Design review: a 64-residue minibinder against the halobacterial output domain-containing protein of Actinosynnema

The target is a halobacterial output domain-containing protein from Actinosynnema, and the sequence used here may be one domain of it. Every structure and every effect on binding described below is computed from models, not measured at the bench.

Target sequence: MPVLEGFTRTEDTPDWIRCWEREISGVPVYVVFTDDESESDVDEEFLTAILSDVDGVVAAARSAAEEHLGSDAFSEPSITLNPPDSMVVRFGECEVEGWGELGVGVDFTGFVVTGVTDFADAEDAEDAEAEHEGH

Starting design: SEAEKIVNLYMKVGSRILLRKIRRKVVRMPGPKEVVEEILREAEKKDSRYRRLFEKAFKEVLSQ

Folding the sequences together gives this model.
Amino acid sequence: MPVLEGFTRTEDTPDWIRCWEREISGVPVYVVFTDDESESDVDEEFLTAILSDVDGVVAAARSAAEEHLGSDAFSEPSITLNPPDSMVVRFGECEVEGWGELGVGVDFTGFVVTGVTDFADAEDAEDAEAEHEGH
Amino acid sequence: SEAEKIVNLYMKVGSRILLRKIRRKVVRMPGPKEVVEEILREAEKKDSRYRRLFEKAFKEVLSQ
């Protein structure tokens, strides 16, 4: 509860997903849990750092996306934290030809960029499945 | 429906990690092919680009 102070529970989620949301500087911030995760899994210092500098997080993500794609034409940022210390900055609009039809994501572990993804590309989900499942 | 909730949430929050969590859960449900077909129908109603995404994400389930 205290770690998510100021967040509101997202309505109409599947029963096995809990999503909390808050808007800071016009940027939605989400924290997402599945059945096997709890609010105590959140790195409180990490979340606090994100919330205290949302604009800086978005700027870092935009720089990474620009380096990767050669454009800075990204808008509609949002941040999603997946406990304990992973986050994705999503840009919902992107003007790079052939890329980002559903948006562009910049993946972080802590504050270290680990990738730039096209949300329309399910092939990345296959690779990530191996990381999560341990198969 | 649960399929509509999955689609709505993903369209709102969509991330690579969330898609993996959805895939992991759905494949373990009773009748996973039927669940995926419902997800595809709900996605088509809202945004066919998301239907295409989910078709790719669940291609192994759909081919069974």

The starting binder is a bundle of four helices, and three of them meet the target. Helix 1 lies along the target's Asp12-Thr13-Pro14 loop and Trp16, with Lys12 reaching the target's Glu21. Helix 2 runs beside it: Arg16 pairs with the target's Asp107, Lys21 with Glu37 and Lys25 with Asp35, while Ile17 rests on Asn82. Helix 4 covers the target's Glu101-Leu102 loop with Arg49, Tyr50, Arg52 and Leu53. Helix 3 stays away from the interface. The target's side is rich in acids, interrupted by greasy and aromatic patches. Each mutant below changes the best design so far, called the parent.

1. The first mutant carries Lys5Ser, on helix 1, and Arg20Lys, on helix 2. In the parent, Lys5 lies against the target's Asp12, Thr13 and Pro14, and Arg20 rests on Ala125. Predicted affinity is essentially unchanged, so the parent stays. Ser5 now hydrogen-bonds to the backbone of Asp12 and still touches Thr13 and Pro14, while Lys20 forms a salt bridge with the target's Asp124. The new polar contacts may simply offset what the longer side chains gave.

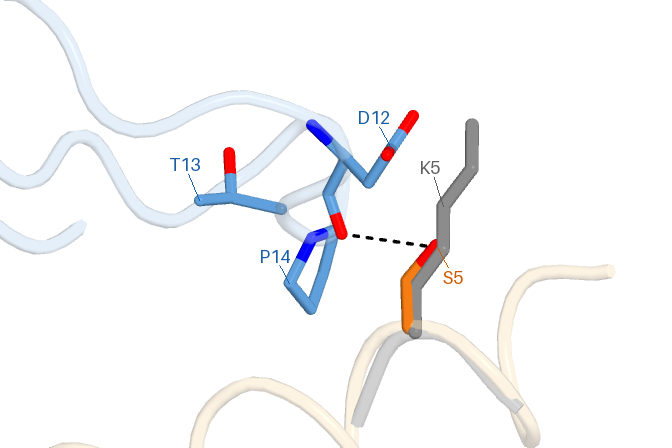
Lys5Ser beside the target's Asp12, Thr13 and Pro14, with the old side chain in gray, the new one in orange and the target's residues in blue. Only one of the repeated predictions is pictured each time, with dashes for its possible hydrogen bonds; the discussion ignores those that don't recur across predictions.

2. Arg20Tyr is made alone, at the helix 2 position that sits on the target's Ala125. In silico it performs on a par with the parent, which is kept. Tyr20 lies against the target's Glu126 instead, and the binder's neighboring Arg23 gains a salt bridge with that same acid. One plausible reading is that the aromatic ring and the freed-up arginine together make up for the lost charge.

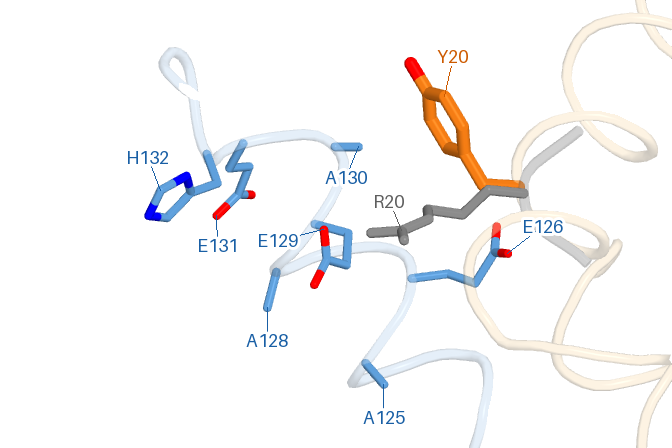
Arg20Tyr near the target's Ala125, Glu126 and the residues that follow them.

3. Lys59Arg falls near the end of helix 4, where the parent's lysine has no lasting contact with the target. This mutant outperforms the parent in silico and becomes the new parent. Arg59 forms a salt bridge with the target's Glu123. Elsewhere, Ser15 and Ile17 of the binder settle against the target's Thr80, and Ile17 also reaches Met87. Because the mutation stands alone, the predicted gain belongs to it, probably through the new charge pair.

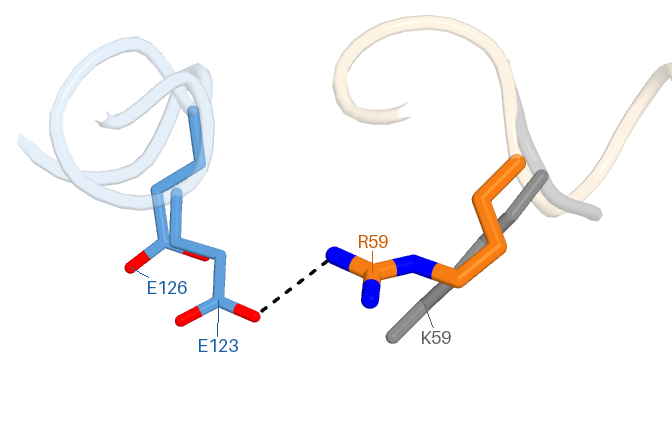
Lys59Arg with the target's Glu123 and Glu126.

4. Three mutations arrive together: Leu19Tyr and Arg24Gly on helix 2, and Ala57Leu on helix 4. Leu19 only grazes the target's Ala122, Arg24 pairs with Asp127, and Ala57 touches nothing on the target. The combination is predicted to weaken binding, and the parent stays. Tyr19 does gain contact with the target's Ala122 and Glu123, including a hydrogen bond to the backbone of Glu123. However, Gly24 has no side chain to hold Asp127, and Arg59 loses its salt bridge with Glu123. Those two lost charge pairs may outweigh the tyrosine's contacts, though the three mutations cannot be separated.

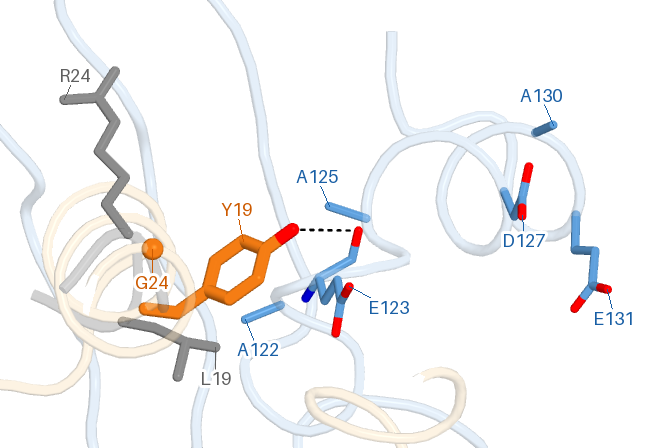
Leu19Tyr and Arg24Gly near the target's Ala122, Glu123, Ala125 and Asp127.

5. The next mutant combines Lys12Arg on helix 1, Lys25Thr on helix 2 and Arg59Ser on helix 4. In the parent, Lys12 touches the target's Thr10 and Tyr30 and pairs with Glu21, Lys25 covers Trp16 and pairs with Asp35, and Arg59 pairs with Glu123. The set is computed to be unfavorable, leaving the parent in place. Arg12 keeps the Glu21 salt bridge but not its other contacts, Thr25 keeps only Trp16, and Ser59 reaches nothing. Two positive charges facing acids are gone, which likely contributes.

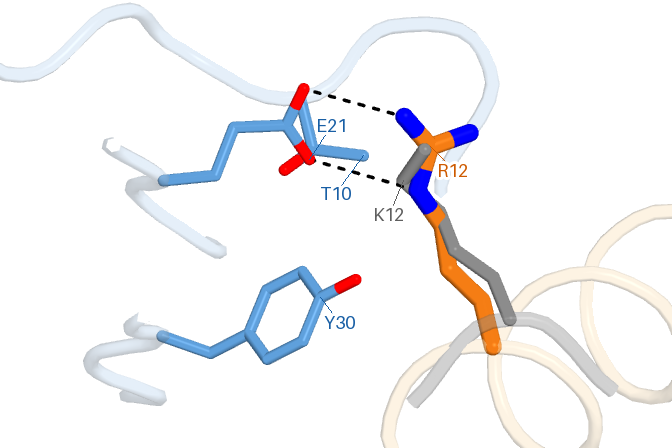
Lys12Arg with the target's Thr10, Glu21 and Tyr30.

6. Arg23Asn and Lys25Arg on helix 2 are joined by Arg52Ile on helix 4. Arg23 lies only lightly by the target's Glu126, Lys25 pairs with Asp35 over Trp16, and Arg52 pairs with Glu101. Predicted affinity decreases, and the parent is retained. Arg25 reproduces the lysine's contacts, whereas Asn23 and Ile52 have none that last. The binder's Ser15 and Ile17 also come away from the target's Thr80, and Ile17 from Met87. Loss of the Glu101 charge pair is a reasonable suspect, but the three mutations are not isolated.

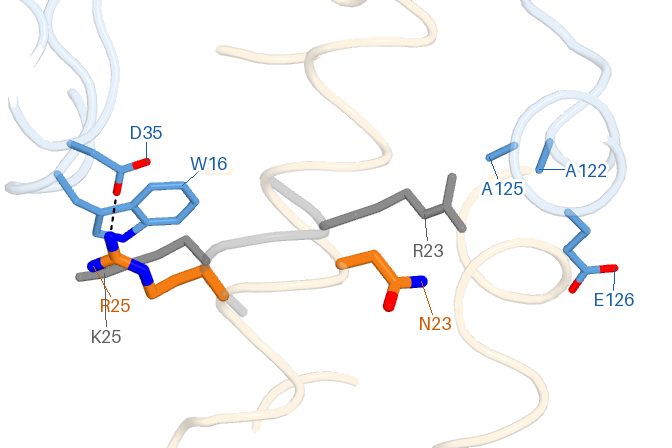
Lys25Arg and Arg23Asn near the target's Trp16, Asp35, Ala122, Ala125 and Glu126.

7. Tyr10Asp, on helix 1, is paired with Gly14Tyr, in the loop between helices 1 and 2. Both parent residues make only slight contact with the target's Arg90 and Phe119. The pair underperforms in silico, and the parent stands. Tyr14 now sits firmly on Arg90 and Phe119, but Asp10 barely reaches Arg90, Lys12 leaves Thr10, and the binder's Ile17 loses Thr80 and Met87. Placing a charged residue near greasy Phe119 may be part of the problem, and the larger loop side chain may be another.

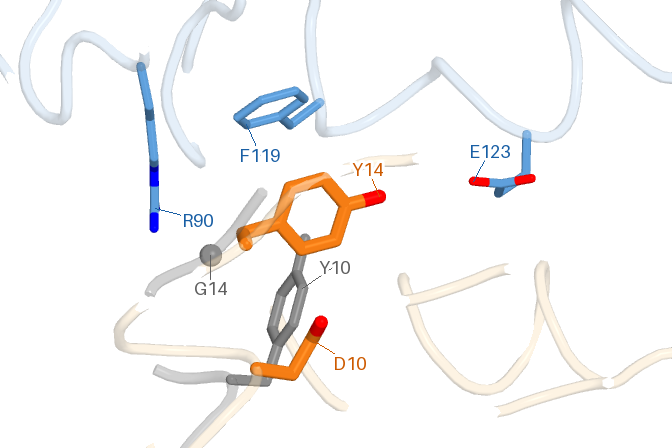
Gly14Tyr and Tyr10Asp near the target's Arg90, Phe119 and Glu123.

8. This mutant joins Leu9Ile on helix 1, Gly14Ala in the loop and Arg23Ser on helix 2. Leu9 lies against the target's Thr13, Ile17 and Cys19, while Gly14 and Arg23 make only light contact. Binding is predicted to weaken greatly, and the parent is kept. The model no longer places the binder reliably on the target, so there are no new contacts to read. Which mutation is responsible cannot be told.

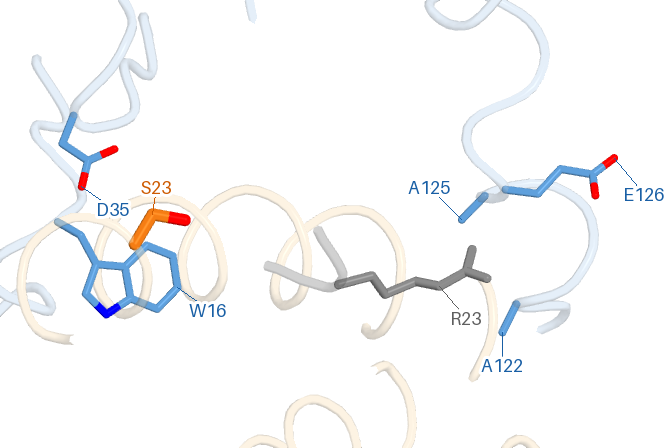
Arg23Ser laid onto the earlier design's pose, near the target's Trp16, Asp35, Ala122, Ala125 and Glu126.

9. Leu9Met on helix 1 comes with Leu18Val on helix 2. Leu9 touches the target's Thr13, Ile17 and Cys19, and Leu18 brushes Ile17 and Val32. The double mutant is computed to be unfavorable, so the parent remains. Met9 trades Cys19 for Pro14, and Val18 still makes only light contact. Meanwhile Lys12 leaves the target's Thr10, and the binder's Ser15 and Ile17 both leave Thr80. Small changes of shape in these greasy side chains may shift how the two helices sit.

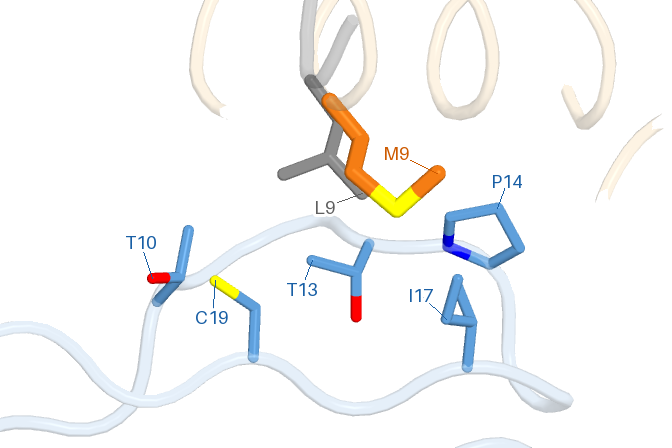
Leu9Met with the target's Thr10, Thr13, Pro14, Ile17 and Cys19.

10. Lys5Met and Tyr10Ile, both on helix 1, are combined with Glu60Lys at the end of helix 4. Lys5 lies on the target's Asp12, Thr13 and Pro14, Tyr10 grazes Arg90 and Phe119, and Glu60 has no steady contact. The triple mutant is predicted to strengthen binding and is the new parent. Met5 keeps all of the lysine's contacts, Ile10 lies firmly on Phe119, and Lys60 comes near Asp127. The binder's Leu19 also reaches Phe119, although Ile17 again loses Thr80 and Met87. More greasy contact and one fewer acid facing an acidic target fit the gain, but no single mutation can claim it.

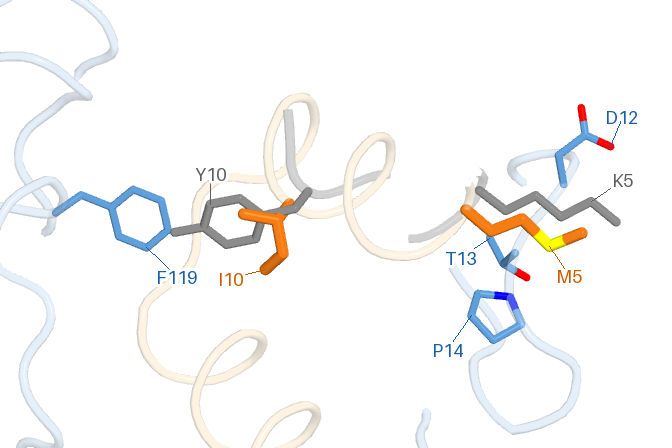
Lys5Met and Tyr10Ile with the target's Asp12, Thr13, Pro14 and Phe119.

11. Met5Phe tests an aromatic ring where the parent's methionine covers the target's Asp12, Thr13 and Pro14. Taken alone, it is predicted to weaken binding, and the parent stays. Phe5 keeps Thr13 and Pro14 and adds Ile17 but gives up Asp12. Nearby, Leu9 leaves the target's Thr13 and Lys12 leaves Thr10, even as Glu2 and Ile6 gain Trp16. The rigid, bulkier ring may displace its neighbors on helix 1.

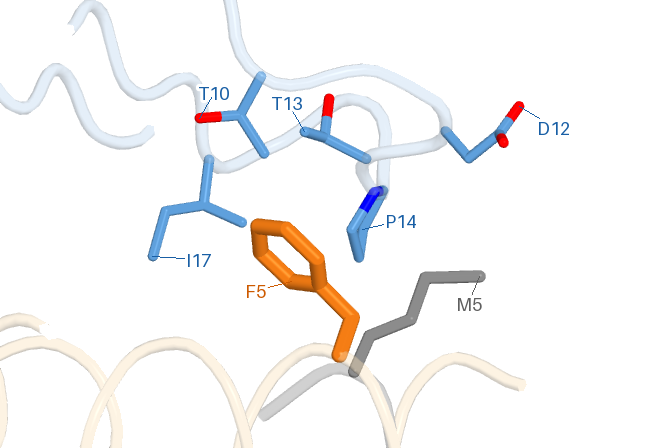
Met5Phe with the target's Thr10, Asp12, Thr13, Pro14 and Ile17.

12. Lys12Glu on helix 1, Ser15Lys in the loop and Tyr50Phe on helix 4 are made together. Lys12 pairs with the target's Glu21, Ser15 lies loosely by Thr80, Asn82, Val88 and Phe119, and Tyr50 rests on Leu102. The predicted loss is large, and the parent is kept. No dependable binding pose remains. Turning Lys12 into an acid opposite Glu21 replaces attraction with repulsion, a likely contributor, though the other two mutations may share in it.

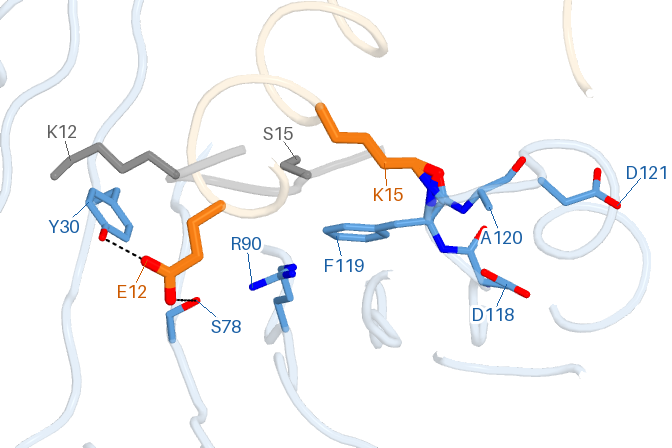
Lys12Glu and Ser15Lys near the target's Tyr30, Ser78, Arg90 and Phe119.

13. Two helix 2 mutations follow, Arg20Val and Lys21Tyr. Arg20 lies lightly by the target's Glu126, and Lys21 covers Thr34 while pairing with Glu37. Predicted affinity barely moves, and the parent is retained. Val20 settles against Glu126. Tyr21 gives up the Glu37 salt bridge but touches the target's Trp16, Ile17, Thr34 and Asp35, with hydrogen bonds to Asp35 and to the backbone of Trp16. Aromatic contact and hydrogen bonding seem to stand in for the charge pair.

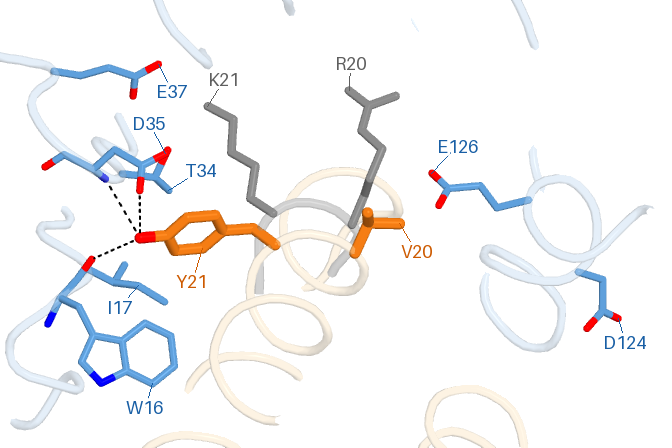
Lys21Tyr and Arg20Val with the target's Trp16, Thr34, Asp35, Glu37 and Glu126.

14. Arg16Ser, at the start of helix 2, removes a side chain that pairs with the target's Asp107 and lies on Thr117. The mutant is computed to be neutral, so the parent does not change. Ser16 rests on Phe119 instead. Losing a salt bridge at no predicted cost suggests that this one adds little overall.

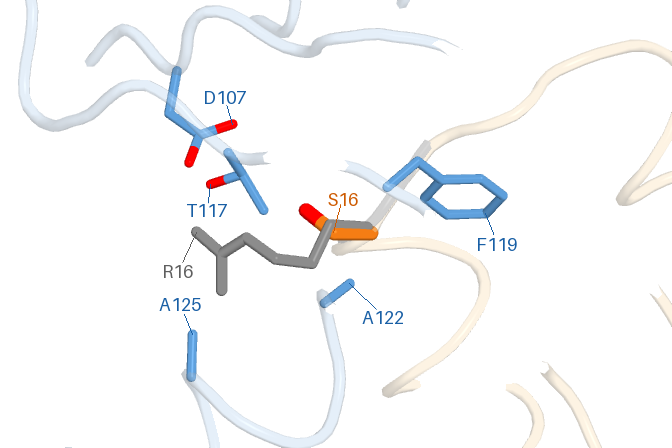
Arg16Ser with the target's Asp107, Thr117, Phe119, Ala122 and Ala125.

15. Met5Ser on helix 1, Ile17Thr on helix 2 and Glu34Lys on helix 3 come as a set. Met5 covers the target's Asp12, Thr13 and Pro14, Ile17 lies on Asn82 and Val88, and Glu34 touches nothing. In silico the set matches the parent, which stays. Ser5 hydrogen-bonds to the backbone of Asp12, Thr17 keeps Asn82 but not Val88, and Lys34 is still without contact. Gains and losses may cancel here, so the result does not show that each mutation is harmless.

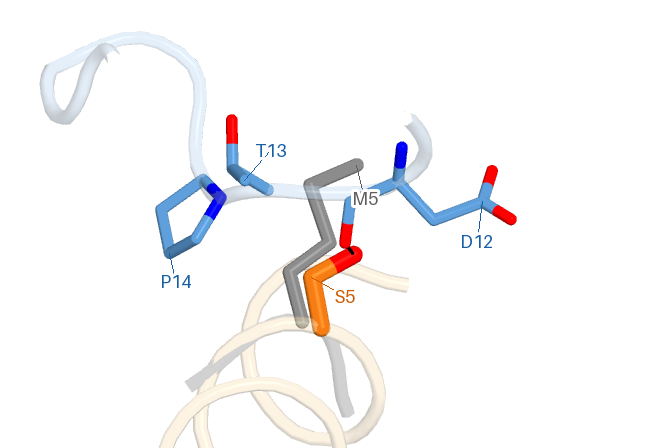
Met5Ser with the target's Asp12, Thr13 and Pro14.

16. Leu53Val shortens a helix 4 side chain that lies on the target's Leu102, Phe119 and Ala120. The change is predicted to make no real difference, and the parent holds. Val53 keeps Phe119 and Ala120 but no longer reaches Leu102. Arg16 exchanges its Asp107 salt bridge for a hydrogen bond to the backbone of Phe119. Much of the greasy contact survives, which fits the flat result.

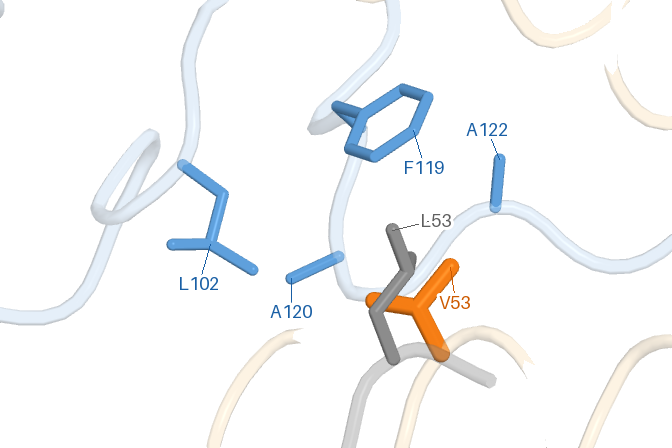
Leu53Val with the target's Leu102, Phe119, Ala120 and Ala122.

17. Glu2Met replaces an acid near the start of helix 1 that touches the target's Pro14 and hydrogen-bonds to Trp16. Binding is expected to stay about as strong, and the parent is unchanged. Met2 lies on both Pro14 and Trp16, and Ile6 joins it on Trp16. Greasy contact appears to replace the hydrogen bond without a net gain.

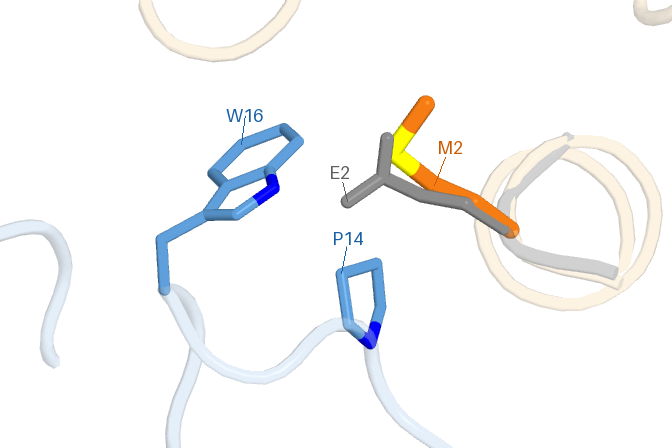
Glu2Met with the target's Pro14 and Trp16.

18. Arg16Ser returns, now with Glu42Val on helix 3. Arg16 pairs with the target's Asp107 and lies on Thr117, while Glu42 has no steady contact. Predicted affinity increases, and the double mutant becomes the new parent. Ser16 makes only light contact, and Val42 still touches nothing. The binder's Glu2 and Ile6 gain the target's Trp16 and Ile17 regains Thr80, but Arg52 loses Glu101. Arg16Ser alone was neutral, so the gain depends on Glu42Val or on the pair. The contacts do not explain it; one fewer negative charge on the binder may help against so acidic a target.

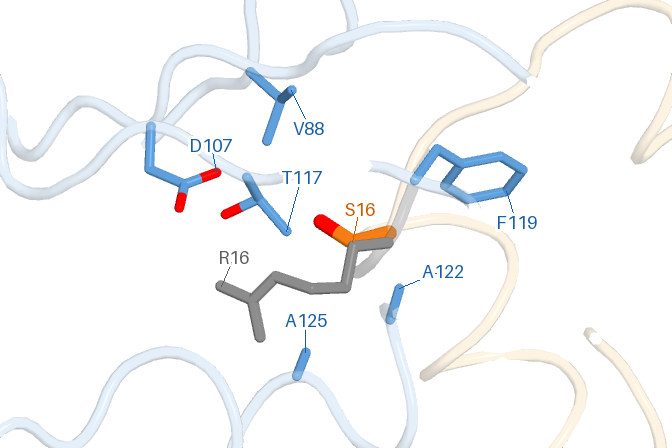
Arg16Ser with the target's Val88, Asp107, Thr117, Phe119, Ala122 and Ala125.

19. Val27Ser, near the end of helix 2, alters a residue that has no steady contact with the target. It underperforms in silico, and the parent is kept. Ser27 makes no contact either, but Arg49 loses both its hydrogen bond to the backbone of Glu101 and its place on Leu102. Swapping a greasy side chain for a small polar one may disturb the binder itself, although the contacts cannot confirm this.

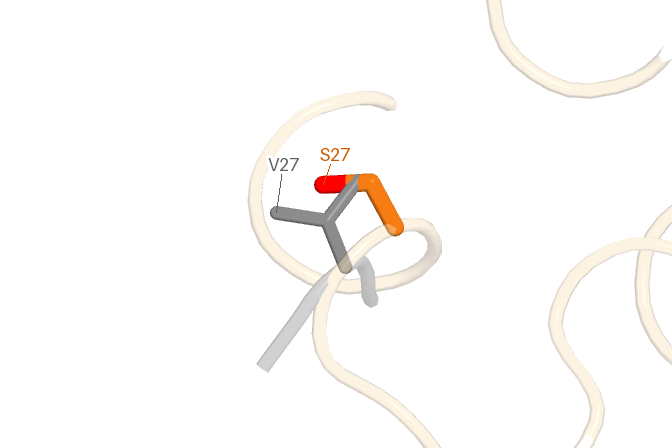
Val27Ser, with no target residue close enough to be drawn.

The overall best is therefore the parent set by mutant 18. It carries Lys5Met, Tyr10Ile, Arg16Ser, Glu42Val, Lys59Arg and Glu60Lys, and its predicted advantage over the starting design is large.

Final design: SEAEMIVNLIMKVGSSILLRKIRRKVVRMPGPKEVVEEILRVAEKKDSRYRRLFEKAFRKVLSQ

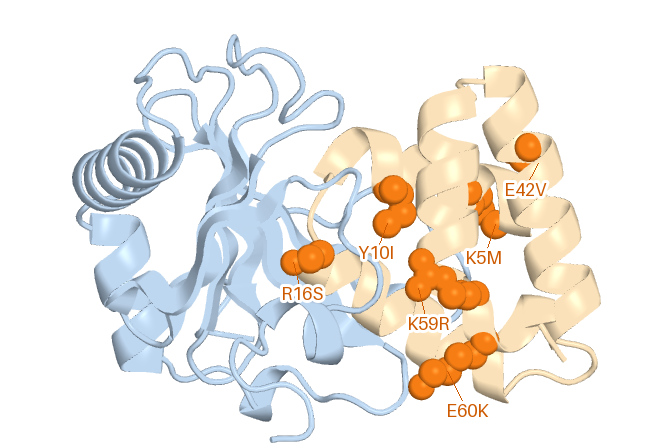
The whole final complex, with the target in pale blue, the binder in pale orange and the side chains that differ from the start as orange spheres.

What this target wants, as far as the predictions show, is a binder that brings positive charge to its acids and greasy side chains to its exposed hydrophobic patches. Position 59 is the clearest case: arginine, tested alone, is favored opposite Glu123. In the final model, lysines at 12, 21, 25 and 56 pair with the target's Glu21, Glu37, Asp35 and Asp121. Lys12 looks worth keeping, since both mutants that change it do worse, though always in company. Lys21 is less fixed, because tyrosine there was tolerated alongside Arg20Val.

On helix 1, position 5 favors a slim, flexible side chain over the Asp12-Thr13-Pro14 loop: methionine is preferred to phenylalanine, and serine held level in mixed sets. Leucine at 9 is the safest choice, as isoleucine and methionine both appear only in losing combinations. Isoleucine at 10 suits Phe119, while aspartate there sits in a losing pair. Glycine at 14 is also prudent to keep, and in the final model its backbone hydrogen-bonds to Arg90.

Several positions leave room to maneuver. Position 20 accepts arginine, lysine, tyrosine or valine with little predicted change, position 16 accepts serine, position 2 accepts methionine and position 53 accepts valine. They are good places to adjust other properties of the binder.

The predictions advise against placing acids opposite the target's acids, against stripping out several charge pairs at once, and against assuming that a residue without contacts is free to change, as Val27 shows. Glu42Val and Glu60Lys suggest that trimming negative charge from the binder helps, but neither was tested alone, so separating them from their partners is a sensible next step.